Q: What are the target and the starting design?

A: The target is a DUF1330 domain-containing protein, possibly just one domain of it, and the binder is an antibody Fv. All structures and binding effects here are computed, and none is measured.

Q: Here are the sequences, numbered sequentially along each chain.

Target: MPKGYVIITEDIKDPAGMAEYAKAAGPTMGGATILAVDQKAEVVEGTWHGTQTVVLEFPSVEAAREWYFSDAYQAAAKIRQSVADCNGVILSGFSS

Starting design: VH: EVQLLESGGGLVQPGGSLRLSCAASGFTLSGSATNWVRQAPGKGLEWVSSILPSGRTTYYADSVKGRFTISRDNSKNTLYLQMNSLRAEDTAVYYCAGYAASTFEPVWGQGTTVTVSS VL: DIQMTQSPSSLSASVGDRVTITCRSSQRNSLLINWYQQKPGKAPKLLIFVIDLLESGVPSRFRGSGSETDFTLTISGLQPEDSATYYCQQSRYGIQTFGGGTKVEIK

Modelled complex:
Amino acid sequence: MPKGYVIITEDIKDPAGMAEYAKAAGPTMGGATILAVDQKAEVVEGTWHGTQTVVLEFPSVEAAREWYFSDAYQAAAKIRQSVADCNGVILSGFSS
Amino acid sequence: EVQLLESGGGLVQPGGSLRLSCAASGFTLSGSATNWVRQAPGKGLEWVSSILPSGRTTYYADSVKGRFTISRDNSKNTLYLQMNSLRAEDTAVYYCAGYAASTFEPVWGQGTTVTVSS
Amino acid sequence: DIQMTQSPSSLSASVGDRVTITCRSSQRNSLLINWYQQKPGKAPKLLIFVIDLLESGVPSRFRGSGSETDFTLTISGLQPEDSATYYCQQSRYGIQTFGGGTKVEIK
């Protein structure tokens, strides 16, 4: 089954509020593996949104969707969206 | 007030079956992943199984795969664990654990005891 | 598969002492490290999640730290009510793994 990936870029407006997001989101994240939380991404072509890039890996796209759209994560996501301008995607990995 | 309450434990012979229930009040189980965690007498905590919000994605510890089935009935706001082919090493207190999205609060039940003995 | 090696398995300390409990993960770069407290006959209680974030209502004498594979729970100024067993826990790919536990006794 292909892995699912979530990439979120964050243009952080309120760093203290991001700490509140972390408290709300942390308990929801048990199905994920955090691959990157990088504030110093090197832009190698084009433009890149945000000052922080987060890369998450899930056992499947379905697991990623279940997490992202869960009531628990969406409550935390409202906090994140109130304190940062964000882009987010869910990606499918290759079959292995 | 948010609460989880397990039931259905008891004494069963090896090879037997039991179904555990975990009823939630004050919050919706399907709002987050929910879990069964067990603890054998005098031993540490062992995760058993998880079910994700849709009810379609489930995970199992290797020690219970093929024997245990996690499920959820949203209309009753209740989590289940069907335990088949029980073994002596399945003897434990079984806890259900969830997360109340509305209050940002982890929730644990008080546990139900399963004893597998001849 | 993730293995969590927790040490010590037990310790005895006096009120006011600083105690340190460690967990080592067989996998690096996990941020999903939780710590639980469990008293006899009770369900586990979440103390710390995501390495170092305190759950609401947890006293500030509890502190989590660590990185990569090595994680620590520290209790500064041990109190009588801290007599309990402590567990670290990691989640990865939907699989959860608890450490073996550390029993803390008050002398």
């Amino acid at each position: 089954m292909p892995k699912g990936y979530v990439i979120i870029t964050e243009d952080i407006k309120d760093p203290a509020g991001m700490a509140e997001y972390a408290k709300a989101a942390g308990p929801t994240m048990g199905g994920a593996t955090i691959l990157a939380v990088d504030q110093k991404a090197e832009v190698v072509e084009g433009t890149w949104h945000g000052t922080q890039t987060v890369v998450l890996e899930f056992p499947s796209v379905e697991a990623a969707r279940e997490w992202y759209f869960s009531d628990a994560y969406q409550a935390a996501a409202k906090i994140r969206q109130s304190v940062a301008d964000c882009n987010g995607v869910i990606l499918s990995g290759f079959s292995s | 007030e948010v609460q989880l309450l397990e039931s259905g434990g008891g004494l069963v012979q090896p090879g037997g079956s039991l179904r555990l229930s975990c009823a939630a009040s004050g919050f919706t189980l399907s709002g987050s992943a929910t879990n069964w965690v067990r603890q054998a007498p005098g031993k540490g905590l062992e995760w058993v199984s998880s079910i994700l919000p849709s009810g379609r994605t489930t995970y199992y510890a290797d020690s219970v795969k093929g024997r245990f089935t996690i499920s959820r009935d949203n209309s009753k706001n209740t989590l289940y664990l069907q335990m088949n082919s029980l073994r002596a090493e399945d003897t434990a207190v079984y806890y259900c654990a969830g997360y109340a999205a509305s209050t940002f609060e982890p929730v644990w039940g008080q546990g139900t005891t399963v004893t597998v003995s001849s | 598969d993730i293995q969590m090696t927790q040490s010590p398995s037990s310790l005895s300390a006096s009120v006011g002492d600083r105690v340190t409990i460690t967990c080592r993960s067989s996998q690096r770069n996990s941020l999903l490290i939780n710590w639980y407290q469990q008293k006899p006959g009770k369900a586990p209680k979440l103390l710390i999640f995501v390495i170092d974030l305190l759950e609401s209502g947890v006293p500030s004498r509890f502190r989590g730290s660590g990185s990569e594979t090595d994680f620590t729970l520290t209790i500064s100024g041990l109190q009588p009510e801290d007599s309990a067993t402590y567990y670290c826990q990691q989640s990865r790919y939907g699989i959860q793994t608890f450490g073996g536990g550390t029993k803390v006794e008050i002398k």

How does the antibody sit?

A: The heavy chain covers mainly helices. CDR-H2 meets target E62 and E66, while CDR-H1 and CDR-H3 gather around A72, with CDR-H3 also reaching A24 and P27. The light chain runs from the helix at A22, over the M29 to A32 loop, to strand residues I34 and E57. Each variant is compared with the template, the best design up to that point.

Q: What happens with heavy G55A + heavy A101T + light Y93F?

A: The variant ranks lower. In the template, heavy G55 grazes target E66, heavy A101 rests against D71 and A72, and light Y93 hydrogen-bonds to E57. Phenylalanine cannot make that bond, and the other substitutions add bulk. The variant has no reliable placement, so the cause stays open.

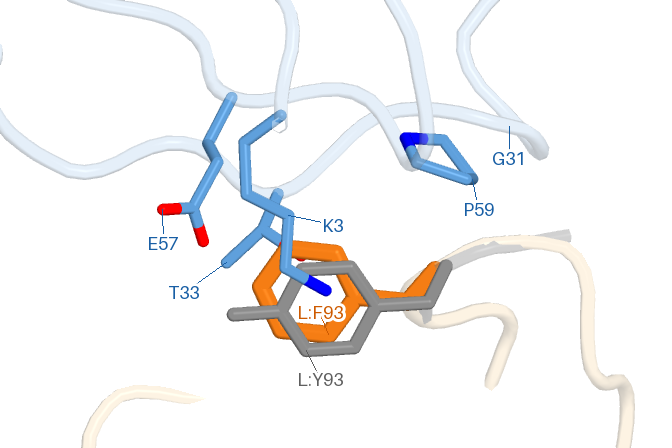
Light Y93F near target K3, E57 and P59, with the variant laid onto the earlier pose, the old side chain gray, the new one orange and target residues blue. In every panel, a dashed line is a polar contact in that particular model; only those that persist from model to model count as bonds in the text.

Q: What about heavy L52K + light L32Y + light G94R?

A: The predicted loss is large. Heavy L52 lies against target A63 and E66, light L32 against M29, A32 and I34, and light G94 just beside G30, G31 and P59. Larger, more polar side chains may crowd these spots, but the variant's pose is too uncertain to tell.

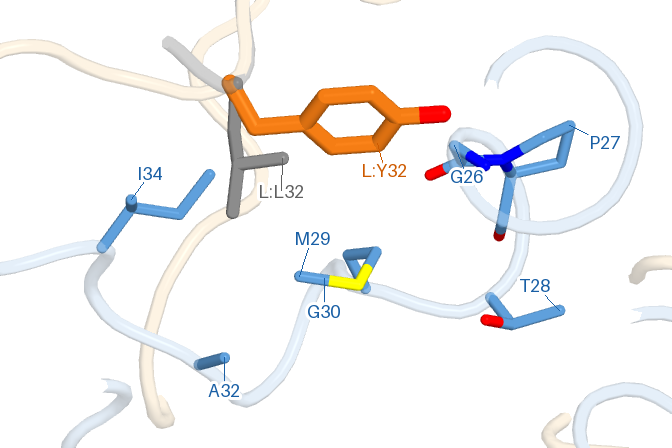
Light L32Y near target M29, A32 and I34, with the variant laid onto the earlier pose.

Q: How does heavy Y99I + heavy A101L + light R92K fare?

A: It underperforms in silico. Heavy Y99 hydrogen-bonds to the backbone of target A24 and touches P27, T28 and A72. Isoleucine has neither its ring nor its hydroxyl, a plausible cost. However, heavy 101 also grows beside A72, light 92 changes beside T33, and no dependable pose separates these effects.

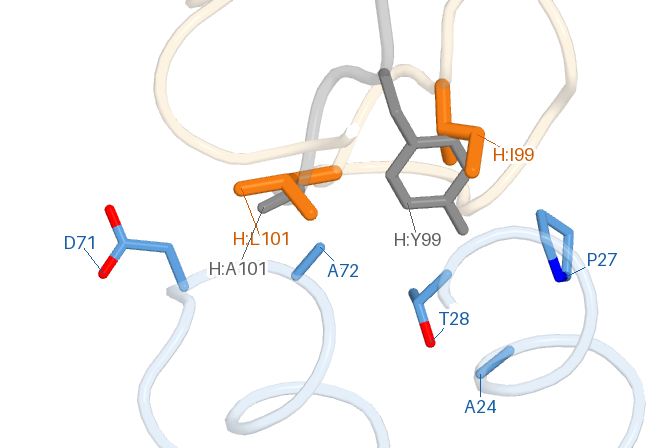
Heavy Y99I + heavy A101L near target A24, P27, T28, D71 and A72.

Q: And heavy G31S alone?

A: Computed binding goes down. This CDR-H1 glycine makes backbone-to-backbone hydrogen bonds with target D71 and A72. Serine has the same backbone groups but less freedom to bend, which might matter in this version of the loop. Its placement is uncertain, so contacts cannot explain the loss.

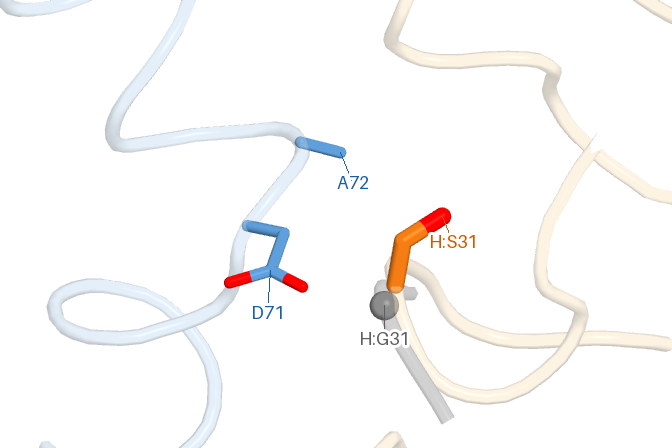
Heavy G31S beside target D71 and A72.

Q: What does heavy G31S + heavy L52N + heavy Y99W do?

A: This variant ranks lower too, again without a trustworthy pose. Asparagine shortens the reach of nonpolar atoms toward target A63, and tryptophan lacks the hydroxyl that tyrosine can offer near A24. Since heavy G31S loses by itself, neither can be singled out as harmful.

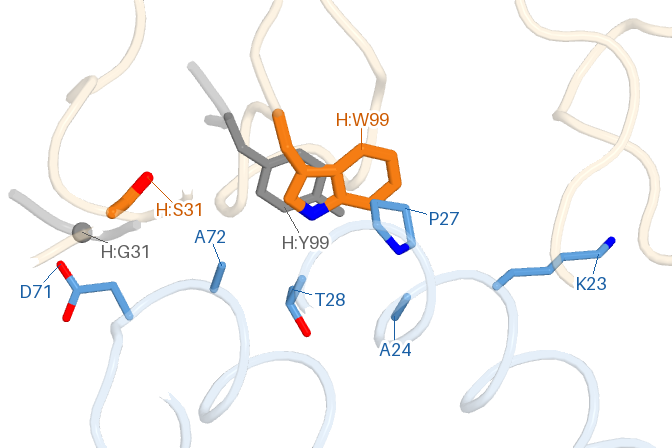
Heavy Y99W + heavy G31S near target A24, P27, D71 and A72.

Q: How about heavy G55V + heavy R56L + light R92S?

A: Predicted binding is weaker. Leucine cannot keep the salt bridge from heavy R56 to target E62, valine stiffens CDR-H2 near E66, and serine offers T33 less surface than light R92 does. Any of these could contribute, and the model does not settle on a pose.

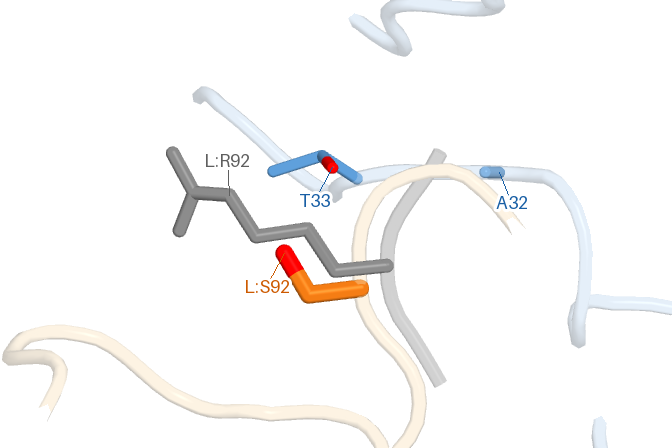
Light R92S beside target A32 and T33.

Q: What is the effect of light F49D?

A: It is a predicted loss. This framework phenylalanine covers target K23, G26 and P27. The variant's position is unresolved, but a short, charged aspartate probably suits that largely nonpolar helix surface poorly, even with a lysine nearby.

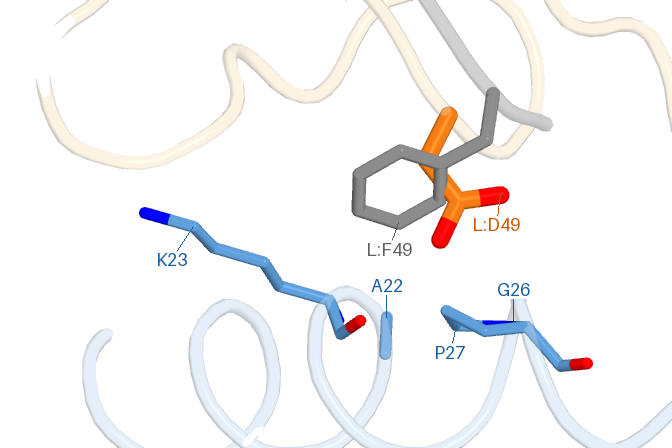
Light F49D near target K23, G26 and P27.

Q: And light L31S?

A: It outperforms the template in silico and takes its place. This CDR-L1 position touches target I34 both as leucine and as serine. A smaller, polar side chain may sit more easily beside the strand, though the contacts do not account for the gain.

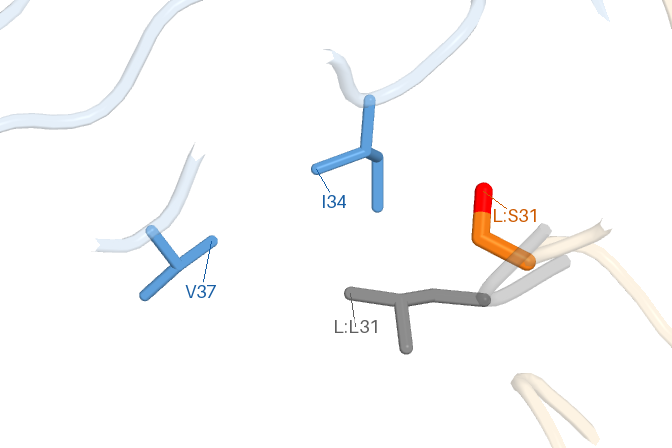
Light L31S near target I34 and V37.

Q: What comes of light G94N?

A: Computed binding goes up, and the variant becomes the template. Glycine only skims target G30 and G31. Asparagine forms a backbone-to-backbone hydrogen bond with G30 and also bonds to the backbone of G31. Nearby, light S91 gains a bond to the G30 backbone, and light Y93 reaches F58. The target's glycines leave their backbone accessible, which likely suits a compact polar partner.

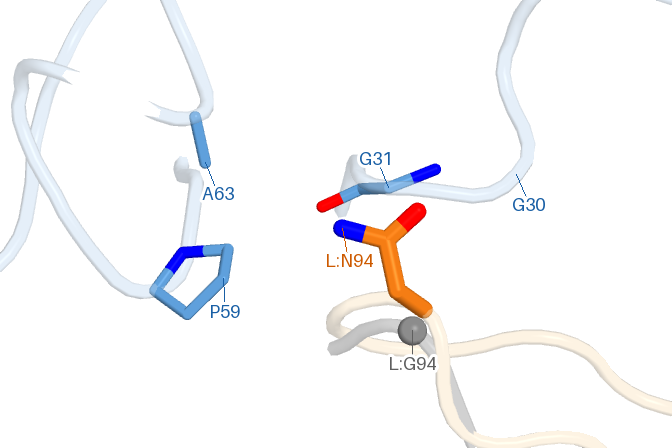
Light G94N near target G30, G31 and P59.

Q: How does heavy G31S + heavy S32D + heavy T57I compare?

A: It ranks higher, and all three substitutions carry forward. Heavy S31 keeps the backbone bonds to target D71 and A72 and adds a hydrogen bond to D71. Heavy D32 sits more firmly against A72 than serine does. Heavy T57 only brushes E62 and E66 in the template, whereas isoleucine settles against E62 and A63, offering more nonpolar surface. Heavy G31S loses alone on the starting design, so context seems to matter, and no single substitution earns the credit.

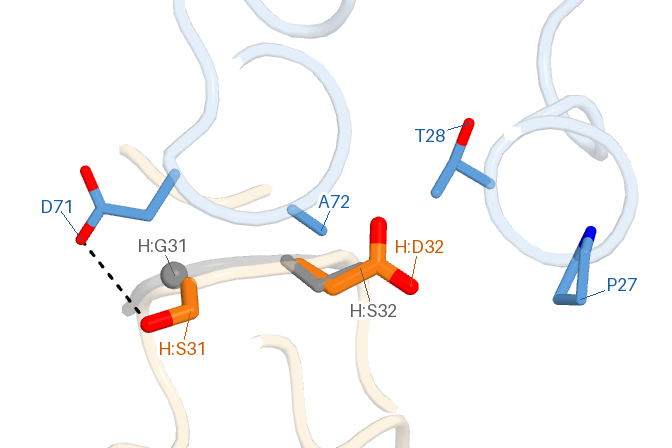
Heavy G31S + heavy S32D near target T28, D71 and A72.

Q: What about light F49I + light V50L + light Y93F?

A: Predicted binding is stronger, making this the template. Light I49 still covers target K23, G26 and P27, and the longer light L50 reaches A22 as well as G26. Light F93 gives up the hydrogen bond to E57 but stays against E57, F58 and P59 and adds K3 and A32. Elsewhere, heavy D32 gains T28 and heavy F104 gains I79, while heavy S31 loses D71. A better nonpolar fit may outweigh the lost bonds, though the substitutions are not separated.

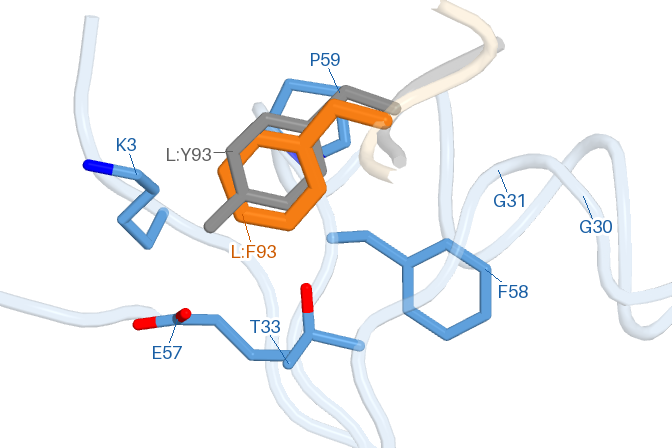
Light Y93F among target K3, E57, F58 and P59.

Q: What happens with heavy R56H + light L53V + light F93Q?

A: The ranking is essentially unchanged, so the template stays. Heavy H56 loses the salt bridge to target E62 and finds no lasting partner. Light 53 shifts from A22 to K23. Light Q93 trades the ring's broad contact for hydrogen bonds to K3, T33 and E57, plus backbone bonds with G30 and A32. Gains and losses may cancel.

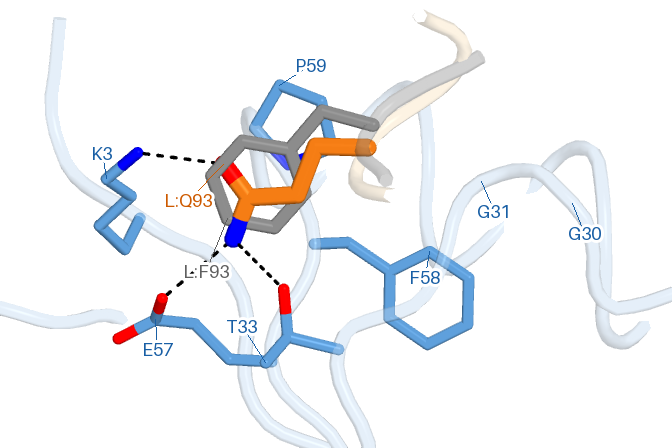
Light F93Q among target K3, G30, T33, E57 and P59.

Q: And heavy R56Y + light I49S + light F93T?

A: Computed binding goes down sharply. Heavy Y56 also loses target E62, light S49 hardly reaches G26 and P27, and light T93 merely skims G31 and P59. Light L32 also slips off I34. Because the previous variant loses the same salt bridge and holds level, the shortened light-chain side chains are the likelier cause.

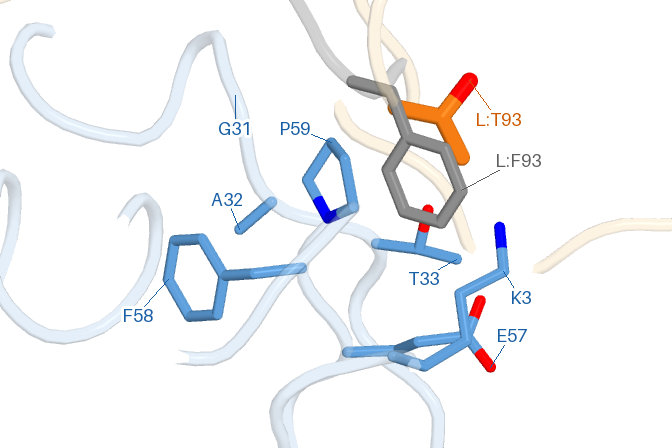
Light F93T near target G31, E57, F58 and P59.

Q: What does light N94R do?

A: It brings a large predicted loss. Asparagine bonds backbone to backbone with target G30 and lies against G31, while arginine loses both and touches P59 instead. The long, charged side chain probably cannot fit against this loop, consistent with the earlier variant containing light G94R.

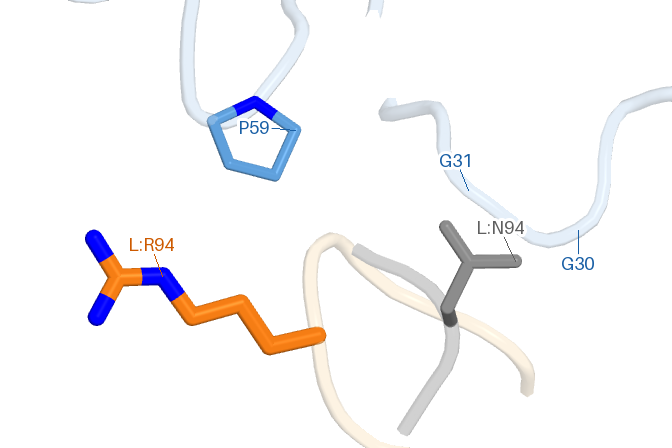
Light N94R near target G30, G31 and P59.

Q: How does heavy S31G fare?

A: It ranks level with the template, which is kept. Glycine retains the backbone bond to target A72 and restores the one to D71. Heavy A101 regains D71, while heavy D32 loses T28. Serine therefore seems dispensable here, suggesting that the earlier gain owes more to heavy S32D, heavy T57I or both.

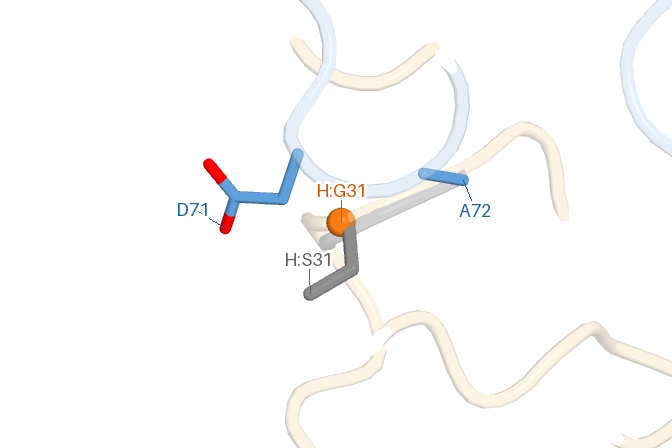
Heavy S31G beside target D71 and A72.

Q: And light E55Q?

A: Predicted binding holds steady, and the template remains. Both glutamate and glutamine at this CDR-L2 position only graze target K23 and P27, so the charge is probably too peripheral to matter.

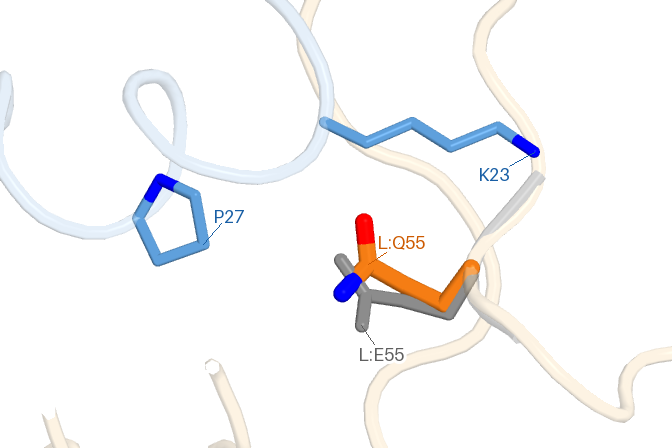
Light E55Q near target K23 and P27.

Q: Which design comes out best overall?

A: The template carrying heavy G31S + S32D + T57I and light L31S + F49I + V50L + Y93F + G94N. It ranks far higher than the start, and its interface is predicted with confidence.

Final design: VH: EVQLLESGGGLVQPGGSLRLSCAASGFTLSSDATNWVRQAPGKGLEWVSSILPSGRITYYADSVKGRFTISRDNSKNTLYLQMNSLRAEDTAVYYCAGYAASTFEPVWGQGTTVTVSS VL: DIQMTQSPSSLSASVGDRVTITCRSSQRNSSLINWYQQKPGKAPKLLIILIDLLESGVPSRFRGSGSETDFTLTISGLQPEDSATYYCQQSRFNIQTFGGGTKVEIK

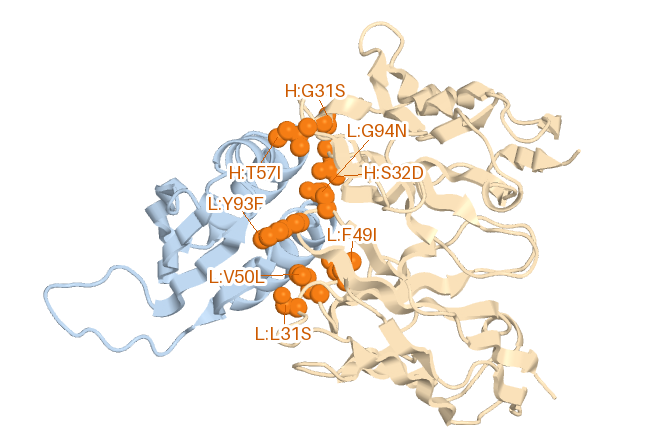
The whole final complex, with the target pale blue, the binder pale orange and side chains that differ from the start as orange spheres.

Q: So what does this target want from a binder?

A: On the light chain, the predictions favor asparagine at 94 against the backbone of target G30 and G31, and serine over leucine at 31 beside I34. They favor substantial nonpolar side chains at light 49 and 50 over the A22 to P27 helix. Light 93 appears to need enough reach to engage the E57 region, through a ring or possibly glutamine's hydrogen bonds.

On the heavy chain, the favored design has Y99 bonded to the backbone of target A24, F104 against A75 and I79, and D32 beside T28 and A72. Heavy L52 and S54 meet E66, while R56 and I57 meet E62. None of these is varied alone, so their individual worth is less certain. Heavy 31 binds through its backbone and accepts glycine or serine in the final setting.

The predictions argue most clearly against arginine at light 94 and aspartate at light 49, and also against shrinking light 49 and 93 together to small polar residues.